The target is the UPF0102 protein A28LD_1870 from Idiomarinaceae: MSTREVGTSYELLAEQFLQDKGMLPLARNQRVHYAEIDLILKDCEYLVFVEVKYRRDQNFSQILEQLRISQLERIKHAAKVWMTTENIIEHQTSCRFDLVTITGEPFHIEWFKDAF

The starting design is an 84-residue minibinder: SKEEFRQLQELAKKLKAAVDAYENGDYDEFYRLLEELVKDFTDFNPYMGDDVAEVKYGGYSIETQYSLLKLIYKLFDRYLERNA

Predicted starting complex, target first:
Amino acid sequence: MSTREVGTSYELLAEQFLQDKGMLPLARNQRVHYAEIDLILKDCEYLVFVEVKYRRDQNFSQILEQLRISQLERIKHAAKVWMTTENIIEHQTSCRFDLVTITGEPFHIEWFKDAF
Amino acid sequence: SKEEFRQLQELAKKLKAAVDAYENGDYDEFYRLLEELVKDFTDFNPYMGDDVAEVKYGGYSIETQYSLLKLIYKLFDRYLERNA
């Protein structure tokens, strides 16, 4: 009932940002065997799987440290499994994989559509 | 530092060249540049080198390598624009 439990605030911030862009939230924190999918949304005809990355500051040497390339590929696999679990036919569905980065403070949100 | 910024600009130029090579269908040039990028990133910052090495050696298709390298380029480009 109460929503006072503060979960991962960055994922909620990214979700709100994407909602303000007109996307419809479908799910959060979906655990599939090998990975967790942070956000799943609808953007027109696209089923969109979103990875959210947070960095405390904008130091460039840390940008790629937060990006785990192998994790992004595991997310693509997890999305296929999730769609099967949800009875969504992959080859009949337009899928997209987006990245949202959040750098604080103050929070700066960047959205990379069709990023991976 | 200003020297680091110039080094990042040079890395971004080579990232862009690799992205362009793939988009032009020059896959031999793409792989040549990707190999150079692994070396260049490792010399600049070993942790960044590890990430770029994952693109090359992670067992991905060329299409996936291109997508990942393009993402890295976009991150660099955004950073350079904000700090120019």
């Amino acid at each position: 009932m109460s929503t006072r439990e503060v979960g991962t605030s960055y994922e909620l911030l990214a979700e709100q940002f994407l909602q303000d862009k007109g996307m419809l939230p479908l799910a959060r924190n979906q655990r599939v065997h090998y990975a967790e999918i942070d956000l799943i949304l609808k953007d027109c005809e696209y089923l969109v799987f979103v990875e959210v990355k947070y960095r405390r500051d904008q130091n460039f040497s840390q940008i790629l440290e937060q990006l785990r390339i192998s994790q992004l590929e595991r997310i693509k696999h997890a999305a296929k499994v999730w769609m099967t679990t949800e009875n969504i036919i992959e080859h009949q569905t337009s899928c997209r994989f987006d990245l949202v980065t959040i750098t604080g403070e103050p929070f700066h949100i960047e959205w990379f559509k069709d990023a991976f | 530092s200003k020297e680091e910024f110039r080094q990042l600009q040079e890395l971004a130029k080579k990232l862009k060249a690799a992205v362009d090579a793939y988009e032009n269908g020059d896959y031999d040039e793409f792989y040549r540049l990707l190999e150079e990028l692994v070396k260049d990133f490792t010399d600049f910052n070993p942790y960044m080198g590890d990430d770029v090495a994952e693109v090359k050696y992670g067992g991905y298709s060329i299409e996936t390598q291109y997508s990942l390298l393009k993402l890295i380029y976009k991150l660099f480009d955004r950073y350079l624009e904000r700090n120019a």

The site combines a largely nonpolar stretch of the target (Phe60, Ile63, Leu64, Leu67 and Ile69) with a strand carrying Glu110 and Phe112. The binder meets it mainly through helices 3 and 4. Every structure and binding outcome described here is inferred by computation, and none has been measured. Each variant is made from, and compared with, the working design, meaning the best one so far.

Problem 1. What happens when E54D in helix 3 is combined with R78W in helix 4?

Solution. The variant is a far poorer predicted binder. In the starting design, Glu54 lies against target Ile69 and Arg78 against target Phe112. The variant cannot be placed reliably on the target, so its contacts are unknown, and neither replacement can be blamed alone.

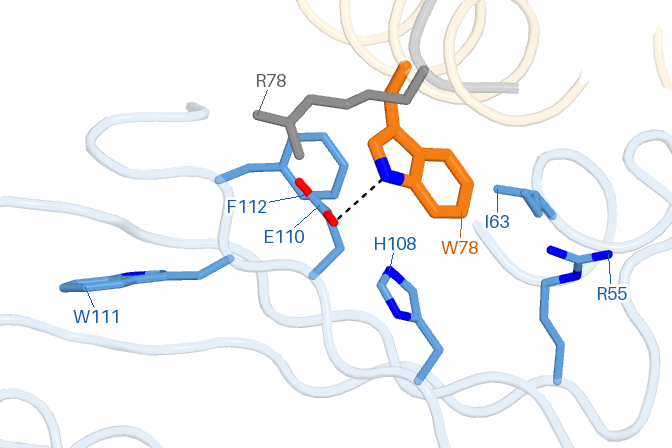
R78W near target Glu110, Trp111 and Phe112, with the old side chain in gray, the new one in orange and target residues in blue. Throughout, dashed lines are the polar contacts of just the one model drawn; the text follows the consensus of the predictions, so the two can differ.

Problem 2. How does the pair E54S and L75Y fare?

Solution. It ranks lower, and its position on the target is uncertain. Binder Leu75 normally rests on target Leu67 and Phe112, where a larger, hydroxyl-bearing ring may fit badly. Shortening binder Glu54 beside target Ile69 could also contribute.

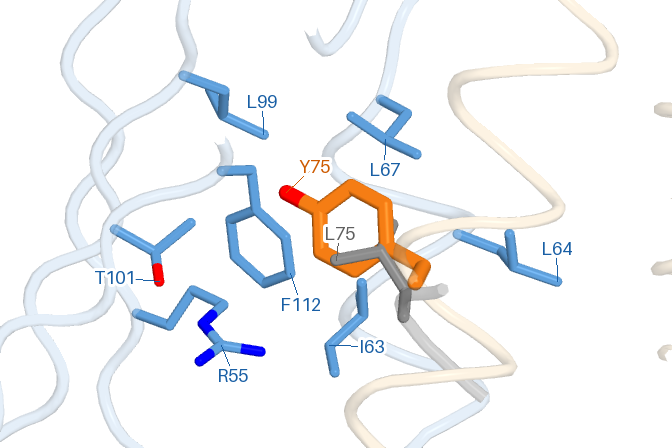
L75Y among target Ile63, Leu67, Leu99 and Phe112.

Problem 3. What is the effect of L8V in helix 1?

Solution. Predicted binding is about the same. Valine reaches target Phe60 as leucine does, so the shorter side chain seems sufficient. Elsewhere, binder Asp51 shifts from target Leu64 to Ile69.

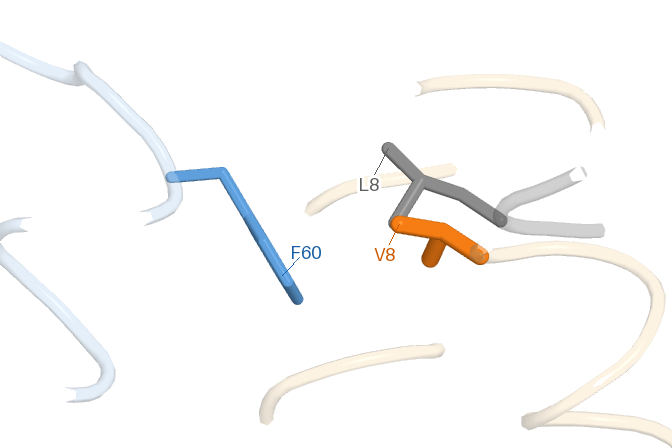
L8V beside target Phe60.

Problem 4. What follows from making F76I and Y79I together in helix 4?

Solution. The ranking hardly moves. Binder Phe76 contacts target Phe60 and Leu64, whereas Ile76 only grazes Leu64. Binder Ile79 keeps the tyrosine's contacts with target Phe60 and Ile63 and adds Leu64. These gains and losses, along with others across the interface, may cancel.

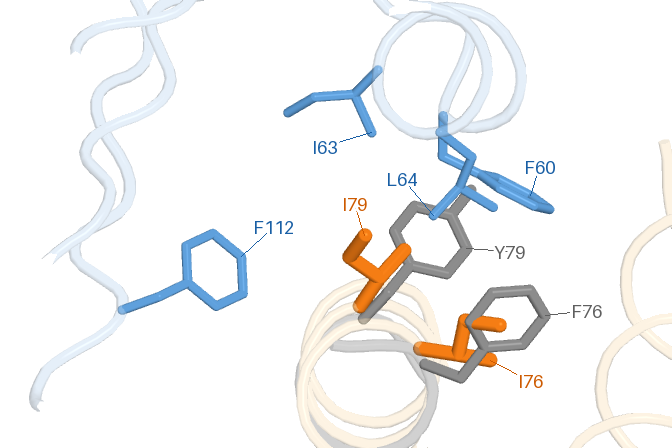
F76I and Y79I with target Phe60, Ile63 and Leu64, the old binder overlaid on the new pose.

Problem 5. How does R82T, near the end of helix 4, compare?

Solution. The predicted effect is neutral. Binder Arg82 hydrogen-bonds to target Gln58, touches His108 and forms a salt bridge with Glu110, while threonine merely brushes Gln58. Binder Arg78 now pairs with target Glu110, which may compensate.

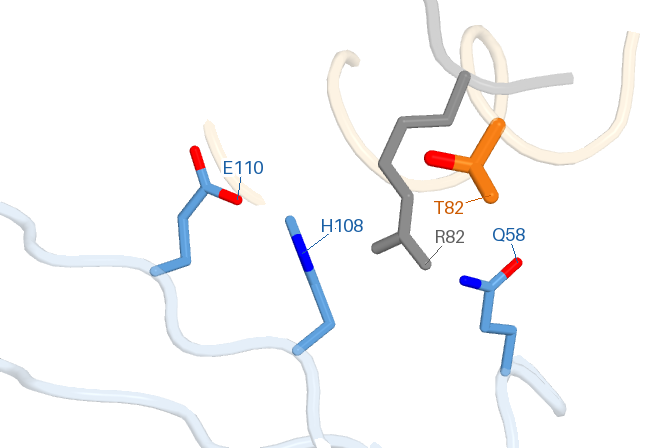
R82T with target Gln58, His108 and Glu110.

Problem 6. What does V55I do in helix 3?

Solution. The modelled interaction stays much as it is. Both valine and isoleucine make only glancing contact with target Ile69, so the added carbon apparently finds little to cover.

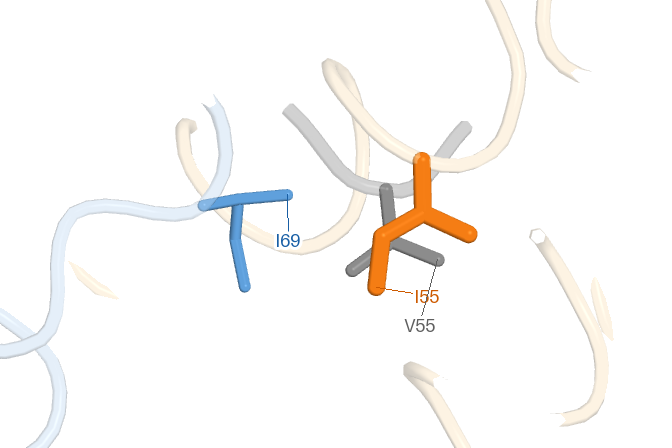
V55I next to target Ile69.

Problem 7. Where does K74A in helix 4 rank?

Solution. It ranks about level with the working design, which is still the starting sequence. Alanine retains the contact with target Phe112, suggesting that lysine's length and charge add little in this setting.

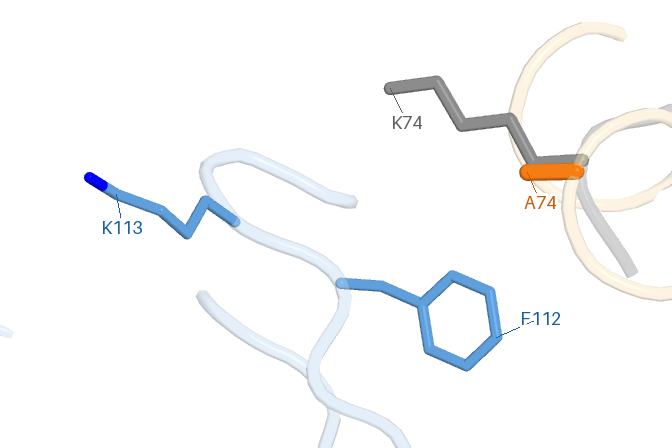
K74A alongside target Phe112 and Lys113.

Problem 8. What is expected of F76L?

Solution. It gives a better predicted binder and is carried forward. Leucine keeps the phenylalanine's contact with target Phe60 and gives up Leu64, while binder Arg78 gains a salt bridge to target Glu110. A slimmer, more flexible side chain may let helix 4 settle more comfortably against the target.

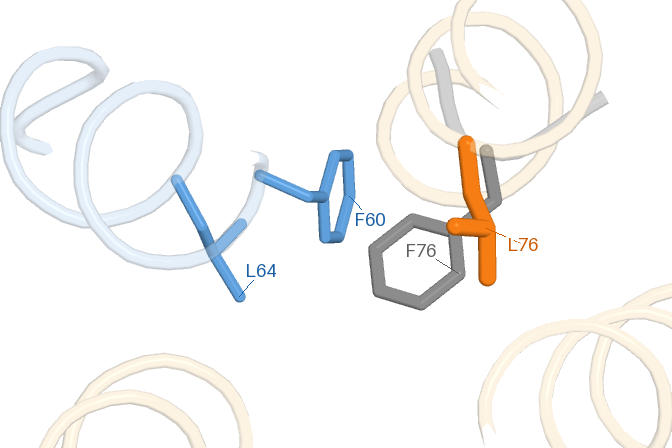
F76L facing target Phe60 and Leu64.

Problem 9. What happens with L76M at the same position?

Solution. Little changes in the ranking, and the working design keeps Leu76. Methionine also leans on target Phe60, so either flexible nonpolar side chain appears to serve.

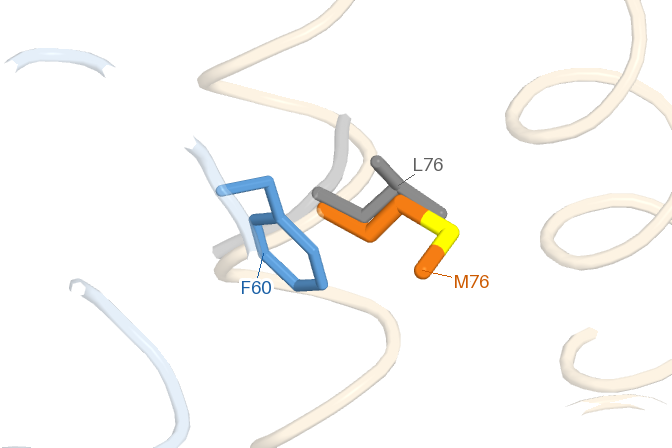
L76M beside target Phe60.

Problem 10. How does the neighbouring replacement L75W fare?

Solution. It is expected to hurt greatly. In the working design, Leu75 nestles among target Phe60, Ile63, Leu67 and Phe112. No dependable arrangement emerges with tryptophan, so crowding is only an inference, though it agrees with the earlier variant containing L75Y.

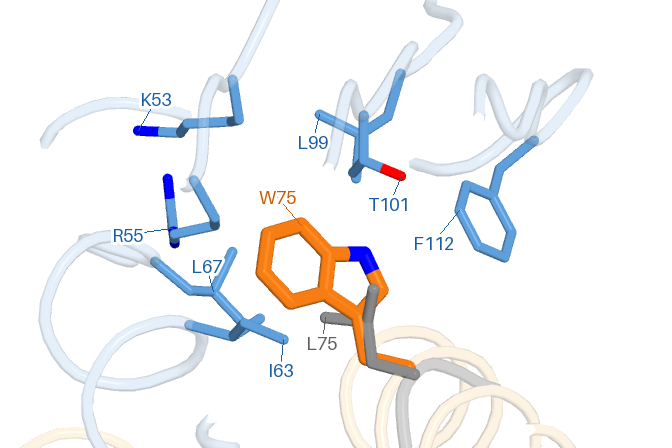
L75W among target Ile63, Leu67, Leu99 and Phe112.

Problem 11. What is the effect of M48L in helix 3?

Solution. The variant is a comparable predicted binder and is not adopted. Leucine covers target Phe60, Ser61 and Leu64 just as methionine does. Binder Leu75 loses touch with target Leu67 at no evident cost.

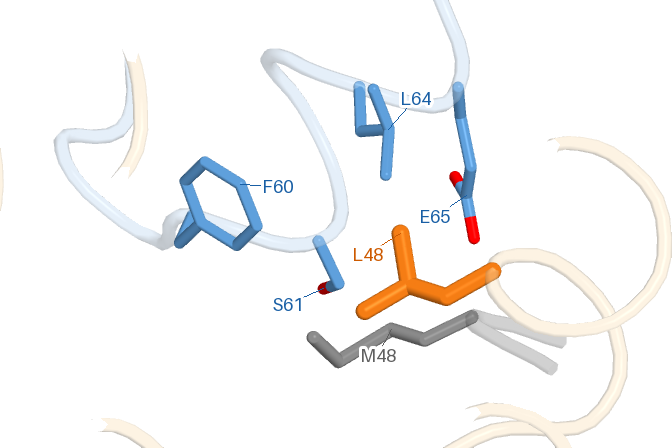
M48L with target Phe60, Ser61 and Leu64.

Problem 12. How does D51V, also in helix 3, compare?

Solution. The modelled interaction gets stronger, and Val51 joins the working design. Aspartate touches target Leu64 and hydrogen-bonds to the backbone of Glu65, whereas valine spans target Leu64 and Ile69. Trading a charge for a nonpolar group on this greasy surface plausibly outweighs losing that hydrogen bond and the salt bridge between binder Arg78 and target Glu110.

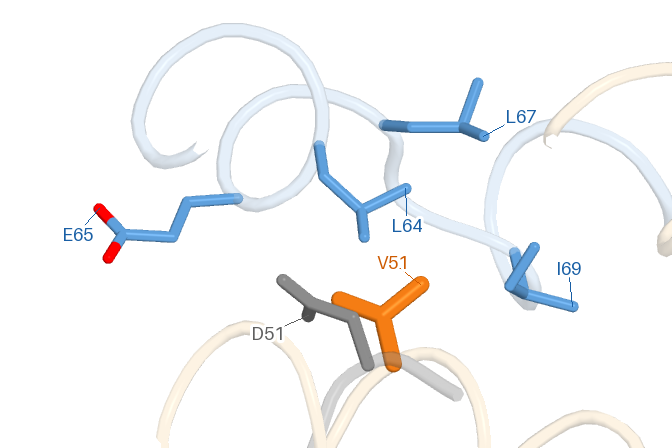
D51V near target Leu64, Glu65, Leu67 and Ile69.

Problem 13. What does L68F do in helix 4?

Solution. Its predicted effect is positive, and it is kept. Leucine contacts only target Ile69, while phenylalanine also reaches Leu67, Arg68 and Leu72. In addition, binder Val51 meets target Arg68, and binder Glu54 gains a salt bridge to that arginine and a hydrogen bond to target Ser70. The benefit may come from the ring, from these nearby adjustments, or from both.

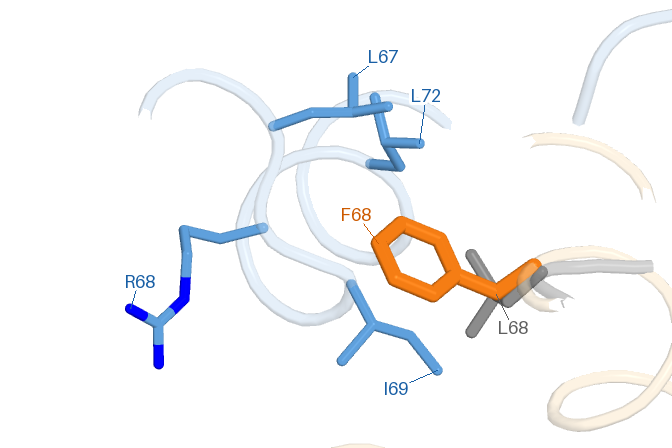
L68F with target Leu67, Arg68, Ile69 and Leu72.

Problem 14. Where does Y47S in helix 3 rank?

Solution. It ranks about the same, so the binder retains Tyr47. Serine preserves the contact with target Glu65 and adds a hydrogen bond to it. Such a bond may bring little where water can supply an equivalent.

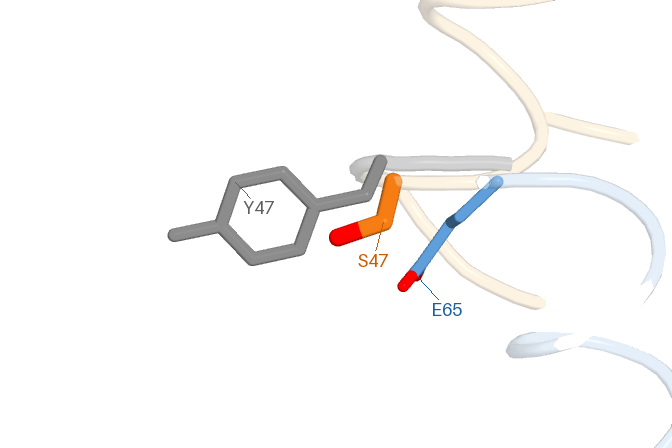
Y47S next to target Glu65.

Problem 15. What follows from combining M48Q with F68A?

Solution. The pair is expected to help, and both replacements enter the working design. Like methionine, binder Gln48 lies against target Phe60 and Leu64, but it also hydrogen-bonds to Ser61. Binder Ala68 keeps only target Ile69, and the contacts that binder Val51 and Glu54 gained with L68F disappear. Meanwhile, binder Thr64 hydrogen-bonds to target Glu73, and binder Ser67 hydrogen-bonds to target Lys76 and touches Phe116. Alanine may allow a different seating of helix 4, but neither replacement is tested alone, so the credit cannot be divided.

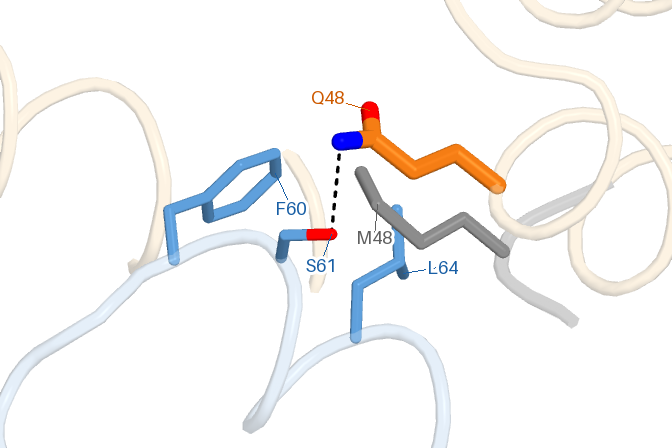
M48Q facing target Phe60, Ser61 and Leu64.

Problem 16. How do Q48L and R78I fare together?

Solution. The modelled interaction gets weaker, and neither is kept. Binder Leu48 touches target Ser61 and Leu64 but lacks glutamine's hydrogen bond and its contact with target Phe60. Binder Ile78 still meets target Phe112 but loses arginine's salt bridge to Glu110 and hydrogen bond to the Trp111 backbone. The missing polar links are a likely cause, although each position's share is unknown.

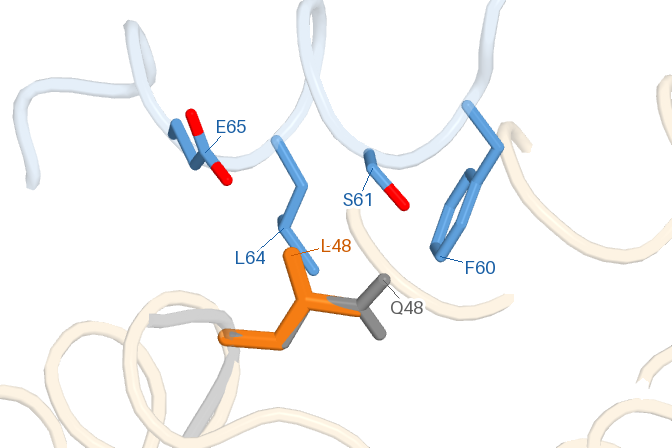
Q48L near target Phe60, Ser61, Leu64 and Glu65.

The best design overall comes from Problem 15. It differs from the starting design by M48Q, D51V, L68A and F76L, ranks far higher, and has a confidently predicted interface.

Its sequence is: SKEEFRQLQELAKKLKAAVDAYENGDYDEFYRLLEELVKDFTDFNPYQGDVVAEVKYGGYSIETQYSALKLIYKLLDRYLERNA

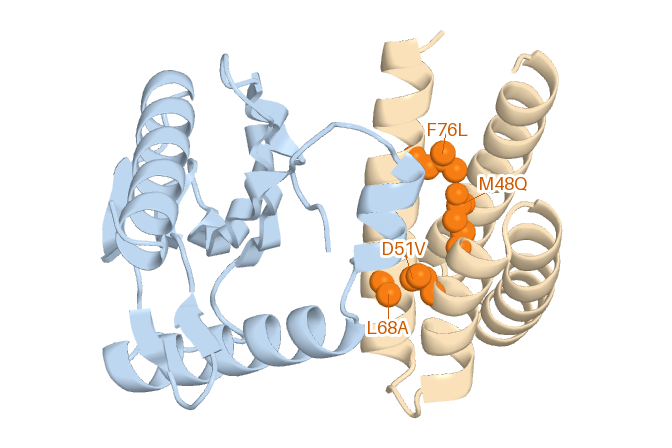
The whole final complex, with the target in pale blue, the binder in pale orange and side chains that differ from the start as orange spheres.

The predictions favor a binder that covers the target's nonpolar stretch from Phe60 to Ile69 with moderately sized aliphatic side chains. The clearest evidence supports valine over aspartate at binder position 51, leucine at 75, and leucine or methionine over phenylalanine at 76. Binder Leu71 and Ile72 also sit in this core, though neither is varied. Position 68 has more than one workable answer: phenylalanine outranks leucine, yet alanine together with Gln48 ranks higher still.

Around the core, the favored design makes polar links from binder Gln48, Thr64, Ser67 and Arg78 to target Ser61, Glu73, Lys76 and Glu110, respectively. Binder positions 8, 47, 55, 74 and 82 tolerate the replacements tried. The predictions argue against tryptophan at 75 and against making 48 and 78 both aliphatic. Tyrosine at 75 and tryptophan at 78 also look unfavorable, with less certainty, because each is tried only alongside a shorter side chain at 54.